Researcher: A cysteine lies on a helix at the site this nanobody covers on Prp, the ribosomal processing cysteine protease of Peptoniphilus.

The target sequence is MTEIVFFSSNNIFLGFEAKGHAYADNDSEEIVCAGISALTQTFYFSLLELLNFDESDIYDKQTDGYLMIRVNRKLADNEKVQLLFNSLKLGLDLIRMQFSENLKIEIQEVQND

The starting nanobody is QVQLQESGGGLVQPGGSLRLSCAASGLTISNNVVSWYRQAPGKERELVATTLGDDSYLQYADSVKGRFTISRDNAKNTVSLQMNSLKPEDTAVYYCNLFELGPFRFPKYWGQGTQVTVSS

Here is the predicted structure of the unmutated complex.
């Protein structure tokens, strides 16, 4: 089971957190893990390569089976950044619809500041 | 341990050329995301060029497109930046950056930078 939480404030996505196993135990978990990795990496590199953010503008924490990405509100409050967040969530929702026992997605409201 | 070492910087006249090189040790560049960044005094660091493993994706900043070429030499485990038609606004410290791709992880590595100065 991989659990993904999107951080939101006043309908602006600010980041996400993904928790899962470091190793897949079966074919379904392996497929879901590969899909999540592709989508989250595409999101991160889109900020750098397509929107020209510096890596220091993006807070990330990465350990075995854990990924967290966060962007400050001024940078996140941007039409293109929000499109990337919504595209990421759409892709994850499509995976969850096919692999509901392997992926859980939530949105958590966070305080502004 | 992963290490990136830039070389090839220096002083050059406007319209001149330089070739930067980034040598990697501790991993292979062919399967990872390798980029050149630059930072001018008093400016934010900016992306210059990116290559993916097989060069099927090449990205350049608009300010350098047509003048700079990123390339790889997998046998030497190096990435190069050929800089032609240099302008004073290209003056900056140039950094090699590498992202190692893996499940849930893409750890990043930076070189220490090499100075490029374009001045008459």
């Amino acid at each position: 089971m991989t659990e993904i939480v999107f951080f939101s404030s006043n309908n602006i996505f600010l980041g996400f957190e993904a928790k899962g196993h470091a190793y897949a135990d079966n074919d379904s978990e392996e497929i879901v893990c590969a899909g999540i990795s592709a989508l989250t990496q595409t999101f991160y590199f889109s900020l750098l390569e397509l929107l020209n953010f510096d890596e220091s503008d993006i807070y990330d924490k990465q350990t075995d089976g854990y990924l967290m990405i966060r962007v400050n509100r001024k940078l996140a409050d941007n039409e293109k950044v929000q499109l990337l967040f919504n595209s990421l969530k759409l892709g994850l929702d499509l995976i969850r619809m096919q692999f509901s026992e392997n992926l859980k997605i939530e949105i958590q409201e966070v305080q502004n500041d | 341990q992963v290490q990136l070492q830039e070389s090839g910087g220096g002083l050059v006249q406007p319209g001149g050329s330089l070739r930067l090189s980034c040598a990697a040790s501790g991993l292979t560049i062919s399967n990872n995301v390798v980029s050149w960044y630059r930072q001018a005094p008093g400016k934010e660091r900016e992306l210059v060029a990116t290559t993916l493993g097989d060069d099927s994706y090449l990205q350049y900043a608009d300010s350098v497109k047509g003048r700079f070429t990123i390339s790889r030499d997998n046998a030497k485990n190096t990435v190069s930046l050929q800089m032609n038609s240099l302008k004073p606004e290209d003056t900056a410290v140039y950094y090699c950056n590498l992202f190692e791709l893996g499940p849930f992880r893409f750890p990043k590595y930076w070189g220490q930078g090499t100075q490029v100065t374009v001045s008459s």

Numbering is sequential along each chain, with no antibody scheme. How do the two meet?

Modeller: All structures and binding outcomes here are computed predictions, not measurements. The binder's CDR3 runs from the target's cysteine, C33, along a helix bearing Q41, Y44 and F45. CDR2 meets target E49, and framework R45 pairs with target D54 and E55. Each mutant is compared with the template, the best design so far, and substitutions always refer to the binder.

Researcher: Is F106->L expected to increase affinity?

Modeller: No, a decrease is expected. In CDR3, F106 rests against target Q41, Y44, Q62 and L67, and its backbone hydrogen-bonds to Q62. The mutant has no reliable pose, perhaps because leucine cannot fill the space a flat ring occupies.

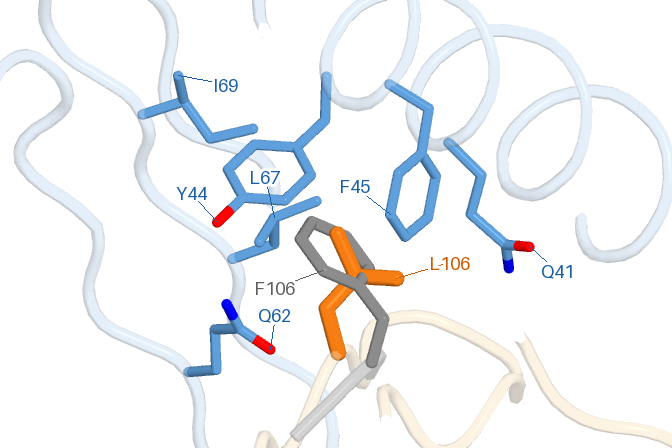
F106->L near target Y44, Q62 and L67, with the old side chain gray, the new one orange and target residues blue. The close-ups each come from a single predicted structure, whose polar contacts are dashed; some don't hold up in repeat predictions, and the text doesn't count them.

Researcher: Summarise the binding consequence of T50->N + L101->Q.

Modeller: Reduced binding is predicted. T50 in CDR2 hydrogen-bonds to target E49, while L101 in CDR3 lies against target F45. Glutamine may suit that aromatic surface poorly, but the mutant's placement is uncertain and either substitution could be responsible.

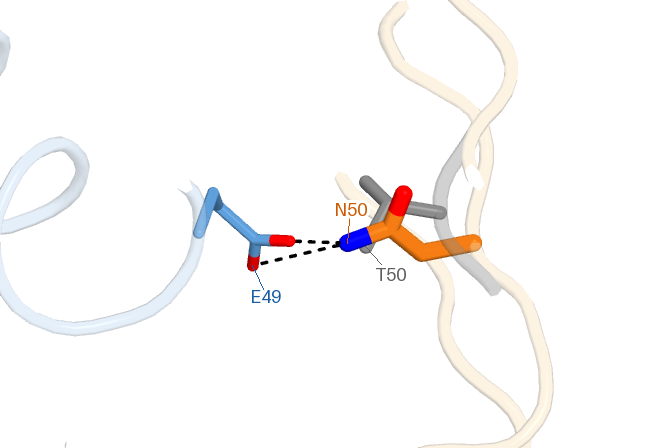
T50->N beside target E49.

Researcher: Would V33->L + D54->G + L58->I + F99->R strengthen the grip?

Modeller: No, the modelled grip weakens, and no trustworthy pose emerges. The binder's D54 and L58, in CDR2, have no steady contacts to lose. However, V33 in CDR1 touches target F45, and F99 in CDR3 nestles against target Y44, F45 and L48, a hydrophobic patch where a charge is plausibly unwelcome.

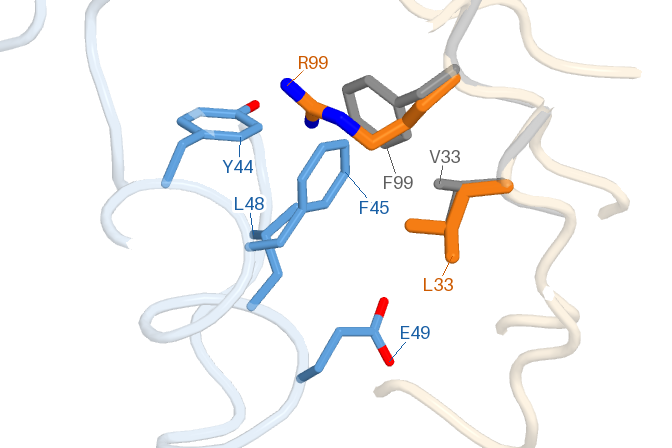
F99->R and V33->L, laid onto the template's pose, near target Y44, F45 and L48.

Researcher: Would F99->Y + F104->Y tighten or loosen the grip?

Modeller: Tighten it, by prediction, so this becomes the template. Y99 keeps the ring's packing and adds a hydrogen bond to target Y44. Further along CDR3, Y104 retains target C33 and a backbone bond to S37, but leaves T2 and I36. The added bond may help, though neither tyrosine can be credited alone.

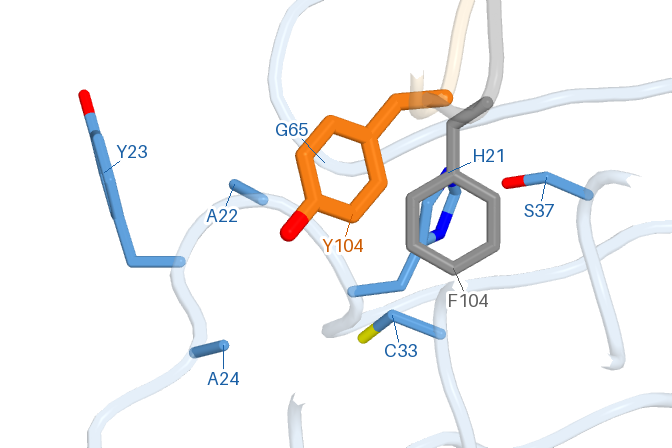
F104->Y near target C33, S37 and G65.

Researcher: What's the binding verdict on Y99->W + L101->I + G102->T + R105->S?

Modeller: Unfavorable: much weaker predicted binding, with no dependable pose. In the template, binder Y99 and L101 cover target F45, G102 bonds to target Q41 through its backbone, and R105 only grazes the surface. A larger ring and two beta-branched residues may distort CDR3.

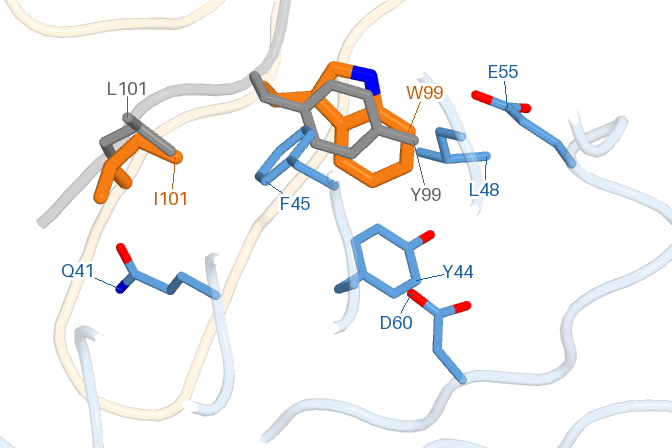
Y99->W and L101->I near target Q41, Y44 and F45.

Researcher: In which direction does V33->I + Y99->R push binding?

Modeller: Sharply downward in the prediction, again without a settled pose. Both original residues touch target F45. Arginine at 99 probably covers that patch less well than a ring, although both mutants carrying it also alter binder V33.

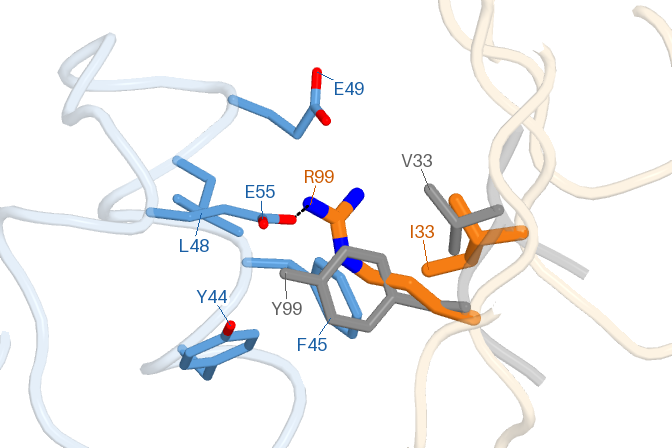
Y99->R and V33->I near target Y44, F45 and L48.

Researcher: Is R105->G expected to raise affinity?

Modeller: No, it is expected to fall. R105 brushes target Q41, Q62 and D64, and glycine only the first two. The backbone bond to target S37 passes from binder Y104 to P103, suggesting a shifted loop, but these small changes do not clearly explain the loss.

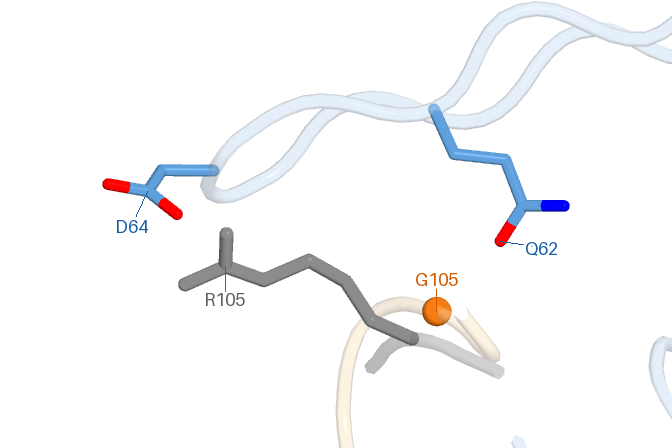
R105->G near target Q62 and D64.

Researcher: Sum up the effect of N97->K + P107->W.

Modeller: Enhanced binding is predicted, and both substitutions enter the template. N97, at the base of CDR3, has no steady partner, whereas lysine forms a salt bridge with target E55. Tryptophan packs against target Q62, which proline hardly reaches, and the backbone of binder R105 now bonds to target Q41.

These gains apparently outweigh some costs: binder R45 loses its salt bridges, Y99 loses its bond to target Y44, and binder E44 approaches the like-charged target D54.

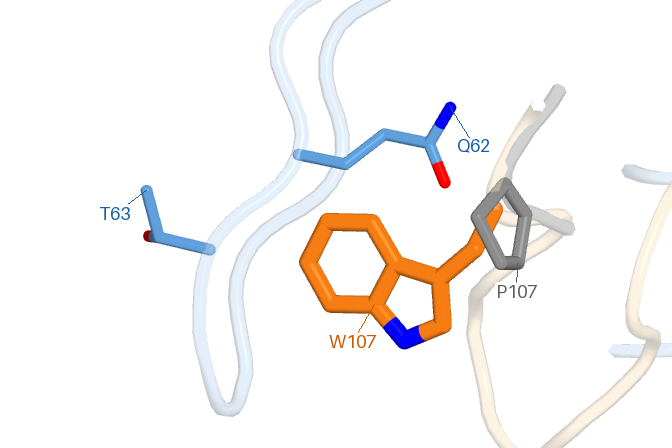
P107->W beside target Q62 and T63.

Researcher: Would R105->G strengthen the grip on this template?

Modeller: Yes, it strengthens predicted binding and is kept. Glycine preserves the backbone bond to target Q41. Its neighbour Y104 leaves target C33, gains packing against A18 and G65, and adds a backbone bond to T40. Glycine's flexibility may let that ring settle. The same substitution loses on the earlier template, so its value depends on the surrounding loop.

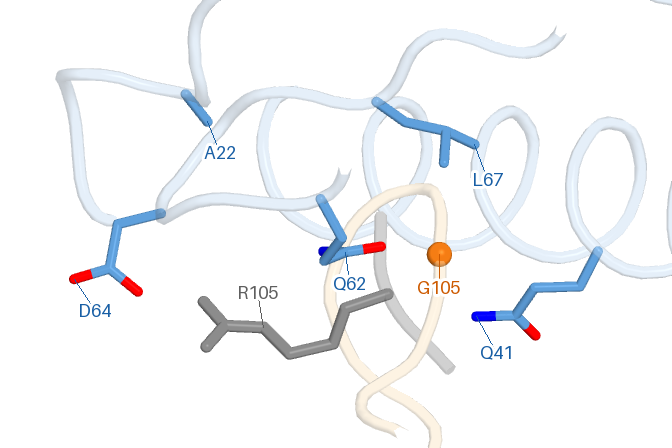
R105->G near target Q41, Q62 and D64.

Researcher: Does L52->A + K97->N + Y104->F + W107->P tighten or loosen it?

Modeller: It loosens the modelled grip greatly. Position 52 in CDR2 has no steady contact either way, but the salt bridge from 97 to target E55 and the packing of 107 on Q62 and T63 disappear. Y104 hydrogen-bonds to target T2 and sits in a pocket including A18, G20, I36 and L67, whereas F104 holds only G65. Binder R45 regains its salt bridges, evidently without compensating.

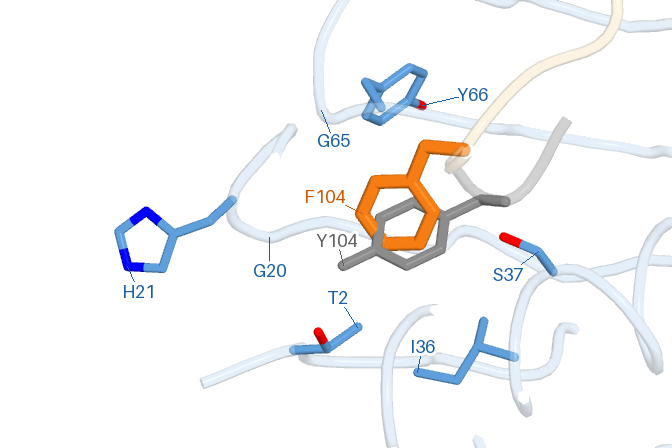
Y104->F near target T2, I36 and G65.

Researcher: What's the verdict on Y99->F + Y104->F?

Modeller: Unfavorable: weaker binding is computed. F104 keeps the pocket packing and backbone bonds but has no hydroxyl for target T2. F99 keeps target F45 but loses Y44. Either loss could matter.

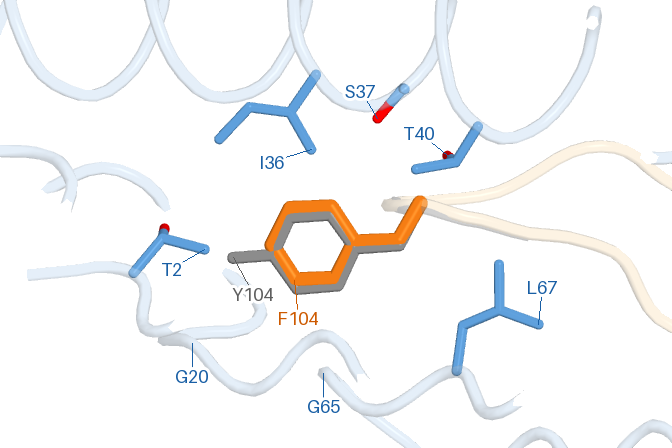
Y104->F among target T2, G20, I36 and L67.

Researcher: Which way does V33->L + S35->D + Y99->Q + G105->R push binding?

Modeller: Far downward, as modelled, with no convincing pose. Binder S35 in CDR1 lies near target E49, so aspartate could be repelled. The mutant also alters two partners of target F45 and reverses the favorable glycine substitution, leaving several possible causes.

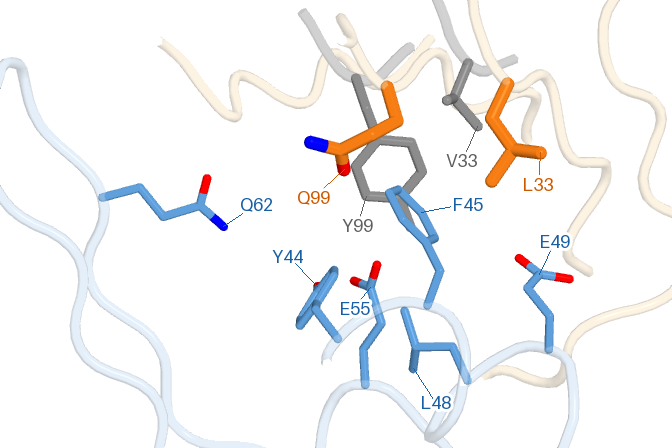
Y99->Q and V33->L near target Y44, F45 and E49.

Researcher: Is S35->N + T50->R + K97->H + G105->S expected to increase affinity?

Modeller: No, a large decrease is expected. N35 loses a faint contact with target E49, while R50 gains a salt bridge there. H97 offers target E55 only a hydrogen bond in place of a salt bridge. S105 keeps the backbone bond to target Q41 and touches L67, while binder Y104 loses L67 and A18. Serine may be crowding the tyrosine's pocket.

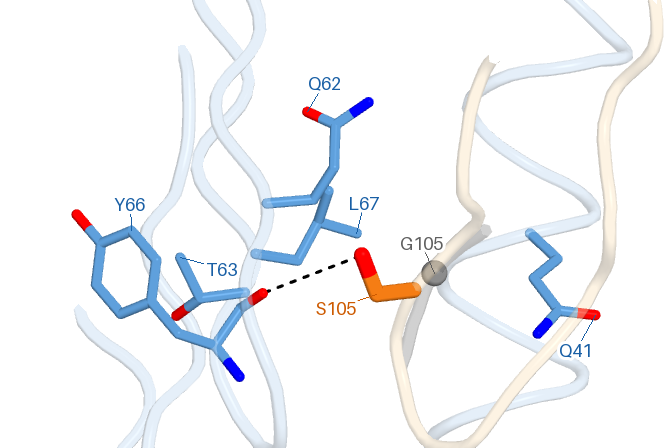
G105->S near target Q41, Q62 and L67.

Researcher: Summarise what L52->A + D55->N + G102->R + K108->R does.

Modeller: It enhances predicted binding and becomes the template. The two CDR2 positions make no steady contact before or after. R102 keeps the backbone bond to target Q41 and adds a salt bridge to D64. R108 retains lysine's bridges to target E55 and D60 and adds a hydrogen bond to Y44, while binder Y99 trades packing on Y44 for a bond to E55. Arginine's reach and multiple donors plausibly suit this acidic surface, though no substitution is isolated.

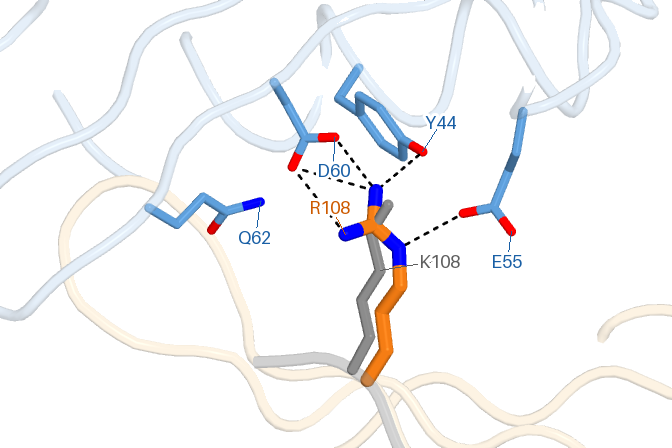
K108->R near target Y44, E55 and D60.

Researcher: Would K97->H + W107->N strengthen the grip?

Modeller: No, it weakens the predicted grip greatly. Histidine, usually neutral, again reduces the salt bridge with target E55 to a hydrogen bond. The small asparagine loses tryptophan's packing on target Q62 and T63.

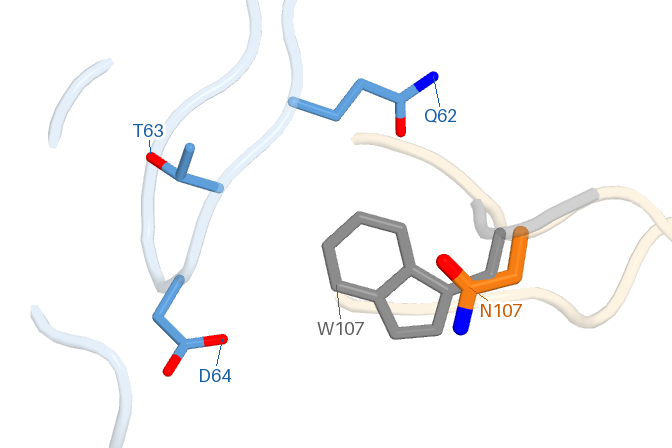
W107->N near target Q62 and T63.

Researcher: Would Y104->R tighten or loosen it?

Modeller: Loosen it considerably, according to the prediction. Arginine still hydrogen-bonds to target T2 and adds a bond to the backbone of H21, but loses the ring's packing against A18, K19, G20, G65 and Y66. Binder R102 also loses its bridge to target D64. Extra hydrogen bonds seem unable to replace a ring filling this pocket.

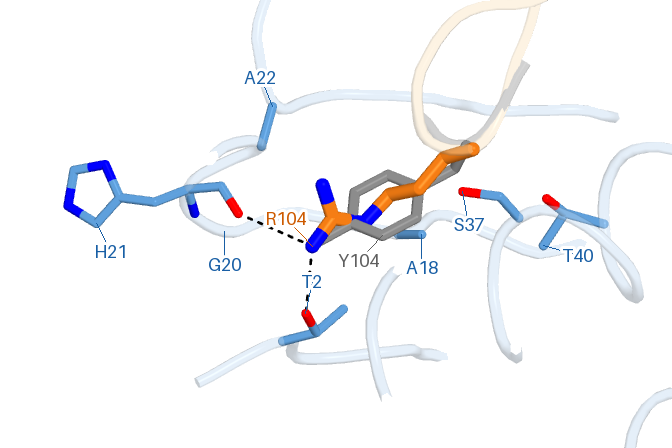
Y104->R near target T2, A18, G20 and H21.

Researcher: Which design comes out best overall?

Modeller: The one carrying L52->A + D55->N + N97->K + F99->Y + G102->R + F104->Y + R105->G + P107->W + K108->R. Its predicted binding is far better than the starting design's, and its interface is modelled with confidence.

Its sequence is QVQLQESGGGLVQPGGSLRLSCAASGLTISNNVVSWYRQAPGKERELVATTAGDNSYLQYADSVKGRFTISRDNAKNTVSLQMNSLKPEDTAVYYCKLYELRPYGFWRYWGQGTQVTVSS

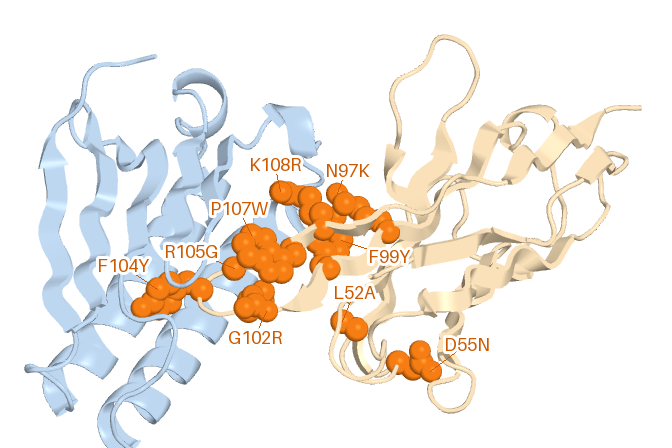
The whole final complex, target pale blue and binder pale orange, with side chains that differ from the start as orange spheres.

Researcher: What does this target want from a binder?

Modeller: The predictions favor an interface carried by CDR3, with aromatic residues at its centre. Tyrosine at 104 fills the pocket around target A18, G20 and I36 and bonds to T2. Phenylalanine at 106 and tryptophan at 107 pack against target Q62. Tyrosine at 99, with V33 and L101, covers target F45.

Around these, they favor positive side chains facing the target's acids: lysine at 97 for E55, arginine at 108 for E55 and D60, and arginine at 102 for D64. Binder T50 supplies a hydrogen bond to target E49, and glycine suits 105 once K97 and W107 are present.

The clearest things to avoid are arginine at 104 and leucine at 106, each unfavorable on its own. Losing the ring at 99 or 107, or the charge at 97, also looks costly, though that evidence comes only from combined substitutions.